Student: The target is a Type I restriction modification DNA specificity domain-containing protein from Lachnospiraceae, possibly just one domain of it.

Target sequence: MEDIIMNKRIELSKIKGISFIGGQITSRIEANGKKEEIAIGTVKVIPPKAIKSGSIAHEELYEVNYKTEFDEKKLTKEGDIVVKLSSPYDAAIVSKEDEGLLITSFCIIIRNTGKNVSSEFLAAFCNSGVYMRQVMNMVSGASVPLLTIGKVKDVKVNLPEEGEQEQIALFYKTICEKESVMEQIIALEKEKLDAVLGGN

Starting minibinder: MSSSAYKKQLKQYEKMFEVVQKLLKTIDKIPPPTKNNNPDFFSFAKEEREQLLELKKVVEEQIEEDRKLLKKQ

In silico complex, binder last:
């Protein structure tokens, strides 16, 4: 079997049903609380630091009072993949509980409305070494190592059959959450050590 | 440690235990080999399951230890 047939990689932007949504520059919409700026609404915002271990850390969210309407497509929907454009370039999948959050200009949304790819598989891919290796090549030698939406669109994936996508998604979820549990255990063990060294 | 510190730690381990149990269910969903999937993942899943069982045991032991220490308080 020739490698040409076996190495079908496509750009993320070429996957049918996938769209890319840039984040909001929050300073452009934020009311400053002065009498000349009247807020018309409030929205919760996802900062880059809220993306942890493939999910959204709700304790890191903050509210913005806005004076200017923004594009509602920049609000998260279940199944969205929120991707960081800065180090460590990782991503989170949006659960039902994470809907209606505004992404900042340091993140983008990969939105999947099609049936050609699993959103859970895409989240796994965006957190994989295969993705990261491409990202590192794209930002190499830059004085500001910032990924652009255009560069994310150009990342290539080998899109496996549906069954393998499911295997990858389940395996990825498992190892990410296992890692989180192990990190918590280590942190608690270090707290025990600190208590002994501190005299309690 | 204080009684309140042990209670807080116990709650954290109990939450971890619930997560590990859910992970065992998740890894068990990985389908067996077919023409349309990768048989390597079934093997990877078996290895991962064994690691999750060991992790579960570690968490259970910490829960037992914290409960015993709270009874002494």
């Amino acid at each position: 079997m020739e490698d040409i047939i076996m190495n079908k990689r496509i750009e993320l932007s070429k996957i049918k049903g996938i769209s890319f949504i840039g984040g909001q520059i929050t300073s452009r919409i934020e009311a400053n609380g002065k009498k000349e700026e009247i807020a018309i609404g409030t929205v919760k915002v996802i900062p880059p630091k809220a993306i942890k271990s493939g999910s959204i850390a709700h304790e890191e969210l903050y509210e913005v009072n806005y004076k200017t309407e923004f594009d509602e497509k920049k609000l998260t929907k279940e199944g969205d993949i929120v991707v960081k454009l800065s180090s460590p370039y990782d991503a989170a999948i949006v659960s039902k509980e994470d809907e209606g959050l505004l992404i900042t200009s340091f993140c983008i949304i990969i939105r999947n409305t099609g049936k050609n790819v699993s959103s859970e598989f895409l989240a796994a891919f965006c957190n994989s070494g295969v993705y990261m290796r491409q990202v590192m090549n794209m930002v190499s030698g830059a004085s500001v190592p910032l990924l652009t939406i255009g560069k994310v669109k150009d990342v290539k994936v080998n899109l496996p059959e549906e069954g393998e996508q499911e295997q990858i998604a389940l395996f990825y979820k498992t190892i990410c959450e296992k890692e989180s549990v192990m990190e918590q255990i280590i942190a608690l063990e270090k707290e025990k050590l600190d208590a002994v060294l501190g005299g309690n | 440690m204080s009684s309140s510190a042990y209670k807080k730690q116990l709650k954290q381990y109990e939450k971890m235990f619930e997560v590990v149990q859910k992970l065992l269910k998740t890894i068990d969903k990985i389908p067996p080999p077919t023409k349309n999937n990768n048989p390597d993942f079934f093997s990877f899943a078996k290895e991962e399951r064994e690691q999750l069982l060991e992790l579960k045991k570690v968490v259970e032991e910490q829960i037992e230890e914290d409960r015993k220490l709270l009874k002494k308080q």

Tutor: Every structure and outcome here comes from a prediction model, and none from a binding measurement.

Student: What happens in the first round, with M16→N in the binder's first helix?

Tutor: The predicted effect is strongly negative. M16 lies against target V181, Q184, I185 and L188, whereas the asparagine variant cannot be placed reliably on the target. A short polar side chain is probably a poor cover for this largely hydrophobic patch.

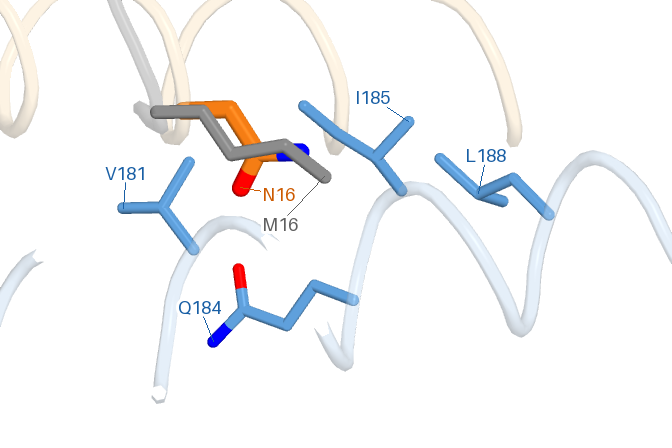
Binder M16→N near target V181, Q184, I185 and L188, with the old side chain gray, the new one orange and target residues blue. These views use one predicted model apiece and draw its polar contacts as dashes; some don't hold up in repeat predictions, and the text doesn't count them.

Student: How about I30→R and P31→K in the binder's loop, with E48→P in its second helix?

Tutor: The calculation heavily disfavors them, and finds no dependable binding arrangement. In the parent, I30 meets target Q167, L170 and F171, and P31 meets Q167. E48 rests against target F171 and T174 and forms a salt bridge with K178. Proline could disrupt the helix and the new charges could unsettle the loop, but these effects cannot be separated.

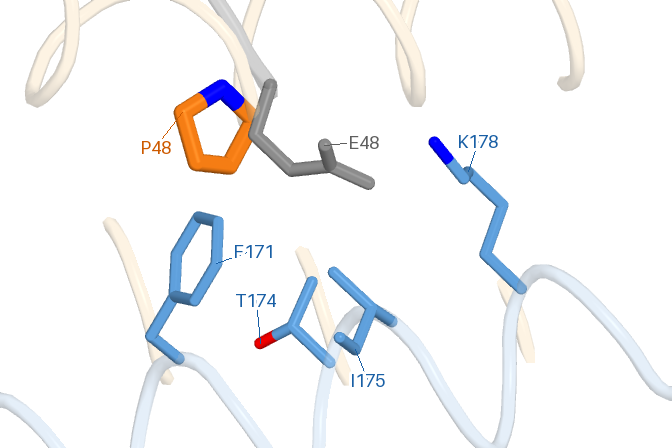
Binder E48→P, overlaid on the parent's pose, with target F171, T174, I175 and K178.

Student: And N36→K in the loop?

Tutor: The predicted effect is essentially neutral, so the parent stays. Both side chains only graze target E161, G163 and E164. Lysine might seem a natural partner for those glutamates, but no salt bridge appears.

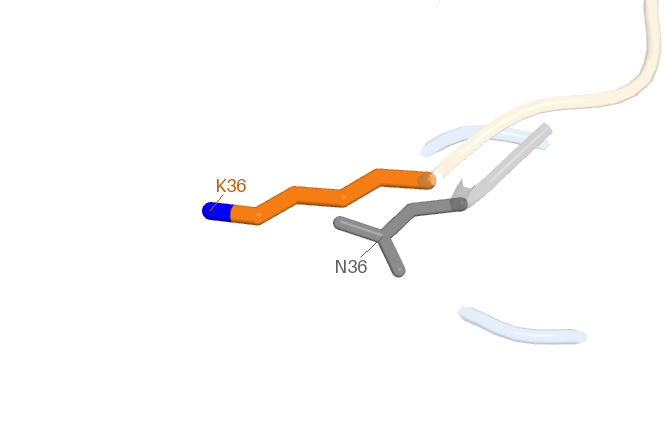
Binder N36→K, with no target residue near enough to draw.

Student: What does V19→L do in the first helix?

Tutor: This variant is predicted to bind much more weakly. Leucine still touches target V181, as valine does, and binder T26 gains target T174. However, binder M16 loses V181, and E48 loses target F171 and T174. The extra bulk may keep the surrounding side chains from seating properly.

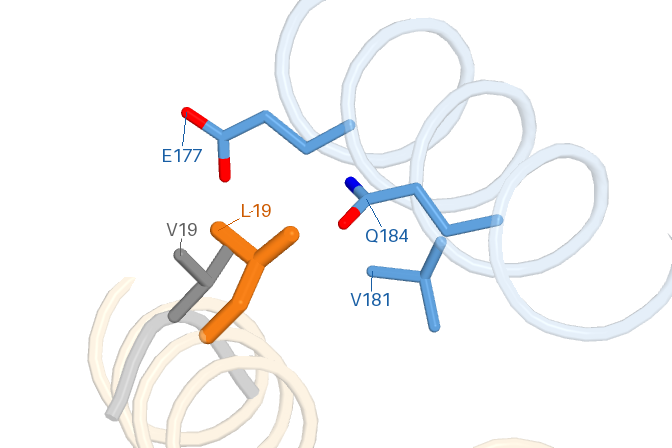
Binder V19→L beside target E177, V181 and Q184.

Student: Suppose we combine K29→L, Q51→L and L55→Y.

Tutor: That is predicted to destabilize the complex severely, leaving its geometry uncertain. In the parent, K29 only brushes target L170, Q51 hydrogen-bonds to target K178, and L55 covers target V181 and M182. Leucine cannot make Q51's bond, and tyrosine may be too large at 55. Either could contribute.

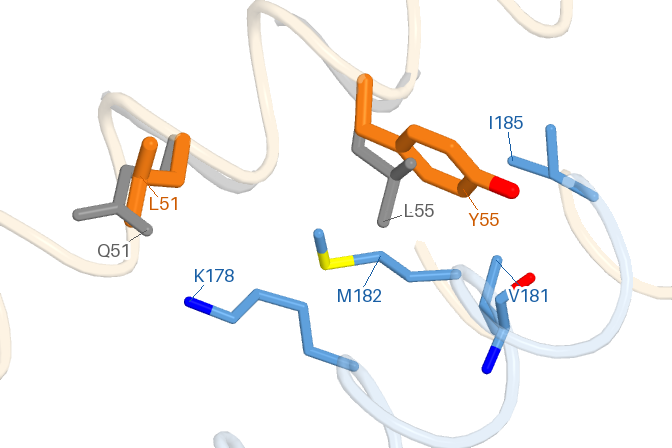
Binder L55→Y and Q51→L, superimposed on the parent's pose, with target K178, V181, M182 and I185.

Student: What about Q12→Y, N36→Y and F41→L together?

Tutor: The calculation sees little difference, and the parent is retained. Y12 keeps Q12's contact with target L188, and L41 keeps F41's with target Q167, I168 and F171. Y36 has no persistent partner. Binder I27 and K29 gain contacts while M16 and N37 lose some. In this combination, at least, position 41 does not need an aromatic ring.

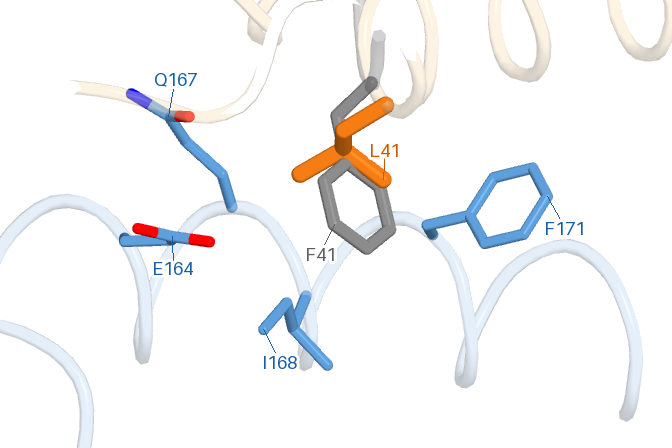
Binder F41→L among target E164, Q167, I168 and F171.

Student: How does Q12→I fare alone?

Tutor: Its predicted effect is negative. The binder repositions, and residue 12 moves from target L188 to Q184 and I185. Binder K8 gains a salt bridge to target E191 and Q9 a hydrogen bond to target K192, but Y13 and M16 both leave L188. The new polar links apparently do not make up for the disturbed packing.

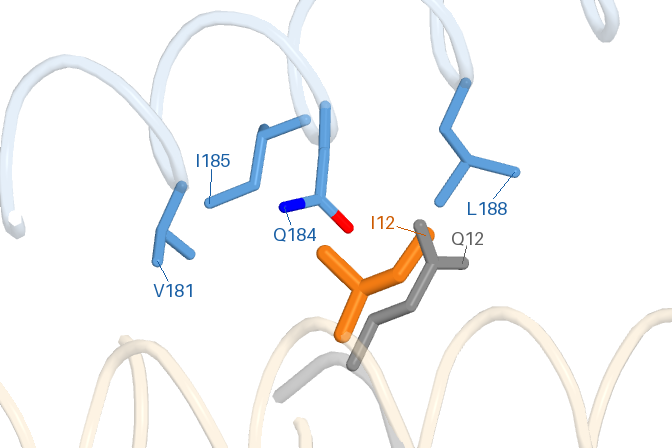
Binder Q12→I, with the old binder laid onto the new pose, near target V181, Q184, I185 and L188.

Student: And L52→S, in the second helix?

Tutor: Weaker binding is predicted. L52 leans on target K178, whose long side chain offers nonpolar surface, and serine hardly reaches it. The binder settles differently, with Q12 hydrogen-bonding to target Q184 while Y13 and M16 lose target L188. Leucine's bulk may help hold the helices in position.

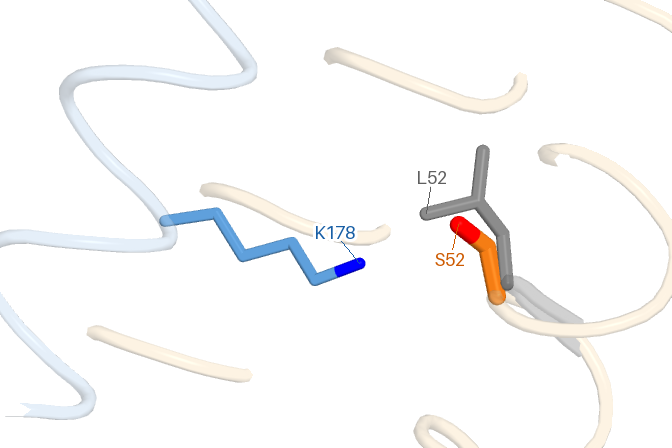
Binder L52→S beside target K178, with the old binder aligned to the new pose.

Student: What comes of M16→L, L23→N and I30→V?

Tutor: The set is disfavored by the calculation. L16 keeps target V181, Q184 and I185 but misses L188. N23 keeps target E177 but loses K178, and V30 keeps target L170 but loses Q167 and F171. Binder Y13 does gain a hydrogen bond to target E189. Each replacement covers less of the target, which plausibly adds up, though their shares are unknown.

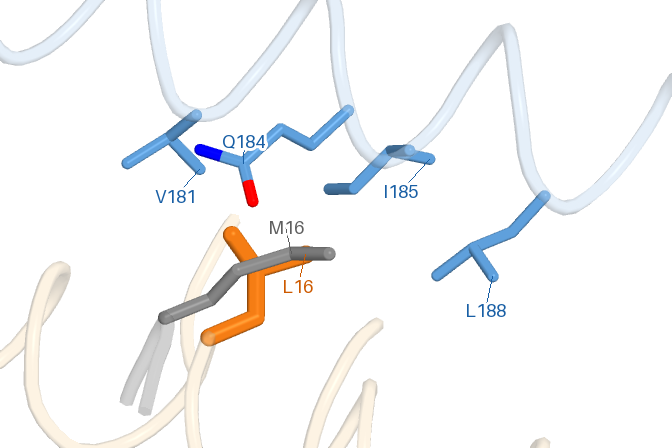
Binder M16→L facing target V181, Q184, I185 and L188.

Student: How do Q12→I, V19→T and N37→S work as a group?

Tutor: They are predicted to destabilize the complex. I12 and T19 preserve the contacts with target L188 and V181, respectively, but S37 lets go of target G163 and Q167. Binder N38 also loses its hydrogen bond to target E164, and M16 loses L188. A looser loop may matter, but Q12→I is already unfavorable alone.

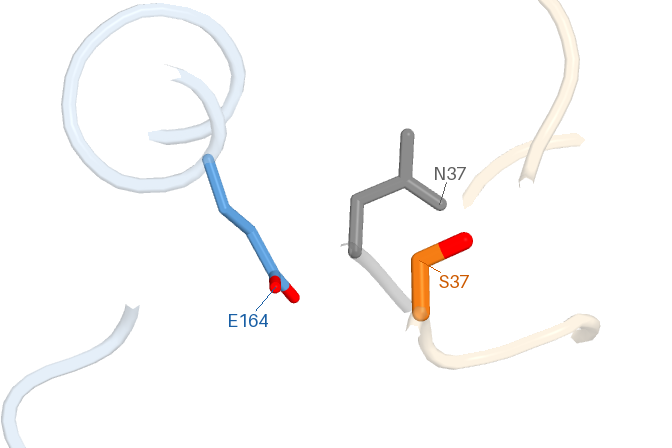
Binder N37→S near target E164, with the old binder placed on the new pose.

Student: What about L55→M by itself?

Tutor: The calculation disfavors it by a wide margin. Methionine keeps leucine's contacts with target V181 and M182 and even adds K178. Elsewhere, binder Q9 loses target L188, L23 loses K178, and E48 loses target T174. The local contacts do not explain so large a penalty.

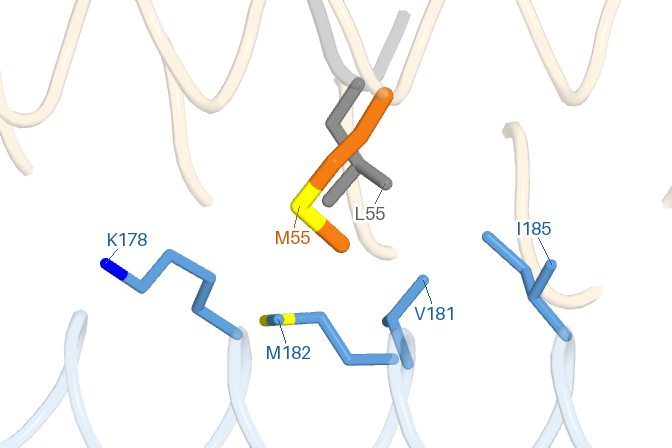
Binder L55→M with target K178, V181, M182 and I185.

Student: And L55→V?

Tutor: This one is predicted to bind more weakly than the parent. Valine only skims target V181, M182 and I185, while binder M16 loses I185 and E48 loses target T174. Valine is probably too short here. Together with methionine, it suggests that the site cares about shape as well as hydrophobicity.

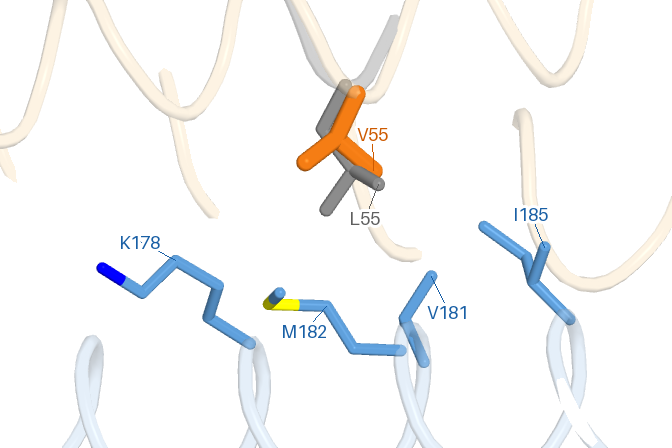
Binder L55→V with target K178, V181, M182 and I185.

Student: What is the result of I27→E, N36→S and E48→M?

Tutor: The predicted effect is positive, and this design becomes the parent. M48 gives up the salt bridge to target K178, keeps target F171 and T174, and adds I175. E27 has only a faint contact with T174, where isoleucine sat firmly, and S36 just grazes target E164. Binder L23, I30 and N37 also shed contacts. Methionine may suit the nonpolar surface around F171 and I175 better than a charged glutamate, but no variant isolates it.

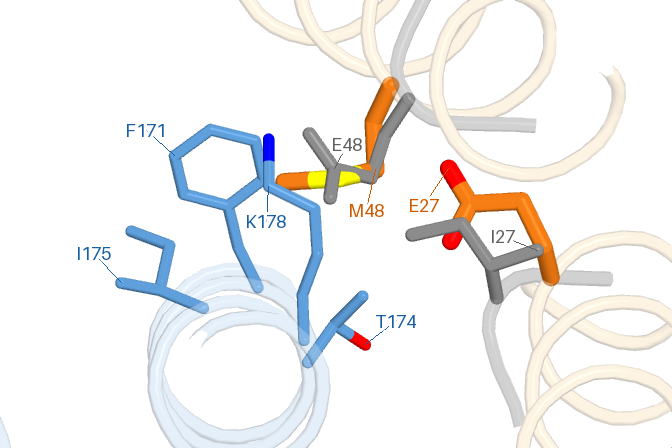
Binder E48→M and I27→E around target F171, T174, I175 and K178.

Student: On that parent, what does Q51→Y do?

Tutor: It is predicted to destabilize the complex greatly. Q51 hydrogen-bonds to target K178, and with tyrosine no trustworthy arrangement emerges. The rigid ring may be unable to reproduce that bond, or may crowd the site. Since this replacement comes alone, position 51 itself appears sensitive.

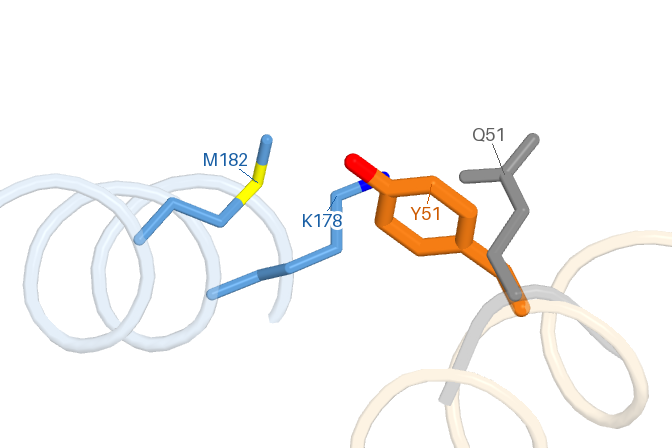
Binder Q51→Y, overlaid on the parent's pose, beside target K178 and M182.

Student: How about Q12→K, Y13→Q and L55→G?

Tutor: Much weaker binding is predicted. K12 trades contact with target L188 for a salt bridge to E191, and Q13 nearly loses L188 too. G55 leaves target V181 and M182, and the binder moves, with F41 losing target F171. Stripping away nonpolar packing and putting flexible glycine in a helix could both be costly, despite the new charge pair.

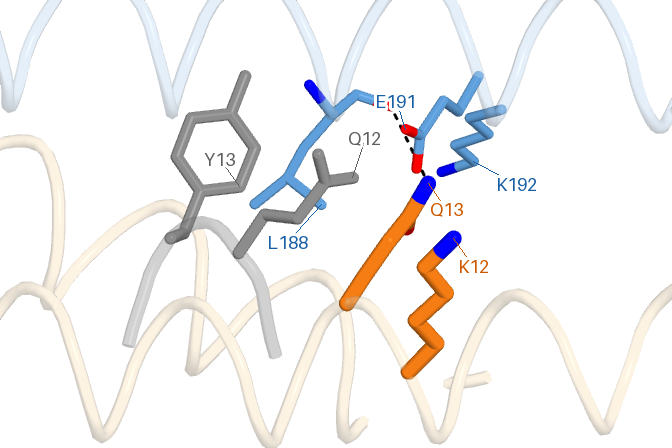
Binder Y13→Q and Q12→K, with the old binder laid onto the new pose, near target L188, E191 and K192.

Student: What happens with Q9→H in the first helix?

Tutor: The variant is predicted to bind more tightly, and it takes over as parent. Histidine keeps glutamine's contact with target L188, adds contact with K192, and hydrogen-bonds to E191. Binder M1 also reaches K192, while L23 loses target T174. A flat ring with polar nitrogens seems well suited to this spot, where nonpolar surface meets charged residues.

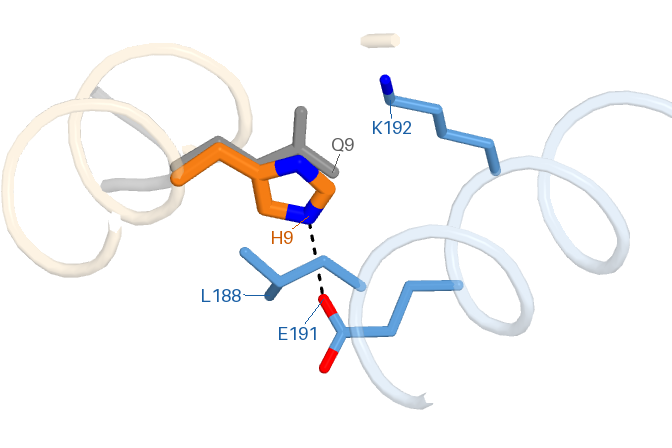
Binder Q9→H beside target L188, E191 and K192.

Student: And I30→L, P33→V and Q51→L together?

Tutor: Their predicted effect is sharply negative, with no reliable placement of the binder. In the parent, I30 touches target Q167 and L170, P33 touches Q167, and Q51 bonds to target K178. Losing that bond fits the other results at 51, but exchanging a rigid proline could also alter the loop.

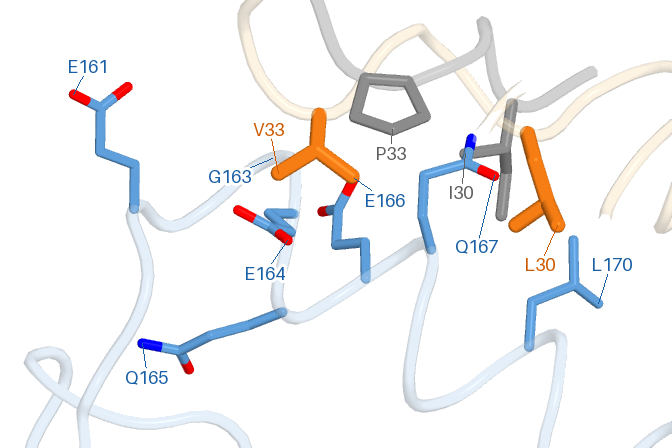
Binder I30→L and P33→V, superimposed on the parent's pose, with target E161, G163, E164, Q165, E166, Q167 and L170.

Student: Which design comes out best overall?

Tutor: The one carrying Q9→H, I27→E, N36→S and E48→M. It is predicted to bind more tightly than the starting design, with a confidently modelled interface.

Final sequence: MSSSAYKKHLKQYEKMFEVVQKLLKTEDKIPPPTKSNNPDFFSFAKEMREQLLELKKVVEEQIEEDRKLLKKQ

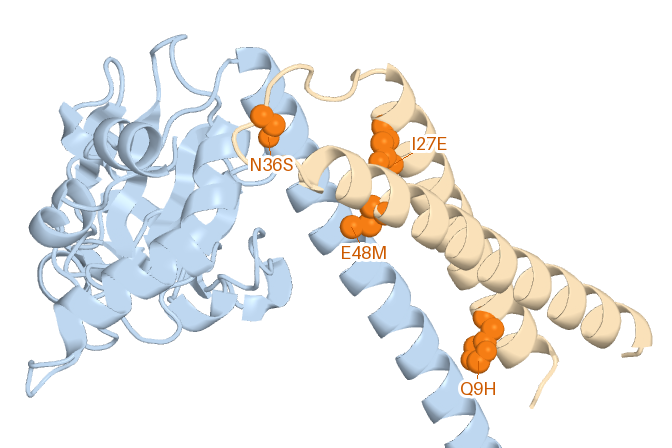
The final complex, with the target pale blue, the binder pale orange and side chains that differ from the start as orange spheres.

Student: So what does this target want from a binder?

Tutor: The predictions favor closely fitted nonpolar side chains along the target's helical surface from F171 to L188. Binder M16, V19, V20 and L55 gather around target V181, and Y13 joins M16 at L188. Single replacements support methionine at 16, valine at 19 and leucine at both 52 and 55. Around target F171, the favored design has F41, F44 and M48, although leucine at 41 is tolerated in one combination and the evidence for M48 is shared with its companions.

Polar groups are favored at particular spots: glutamine at binder 51 for target K178, and histidine at binder 9 for target E191. In the binder's loop, I30, P31 and P33 meet target Q167. S36 hydrogen-bonds to target E164 in the final model, but that position appears permissive.

The predictions argue against small polar residues at binder 16 or 52, isoleucine at 12, leucine at 19, tyrosine at 51, and methionine or valine at 55. They also discourage gaining a salt bridge at the expense of the nonpolar fit.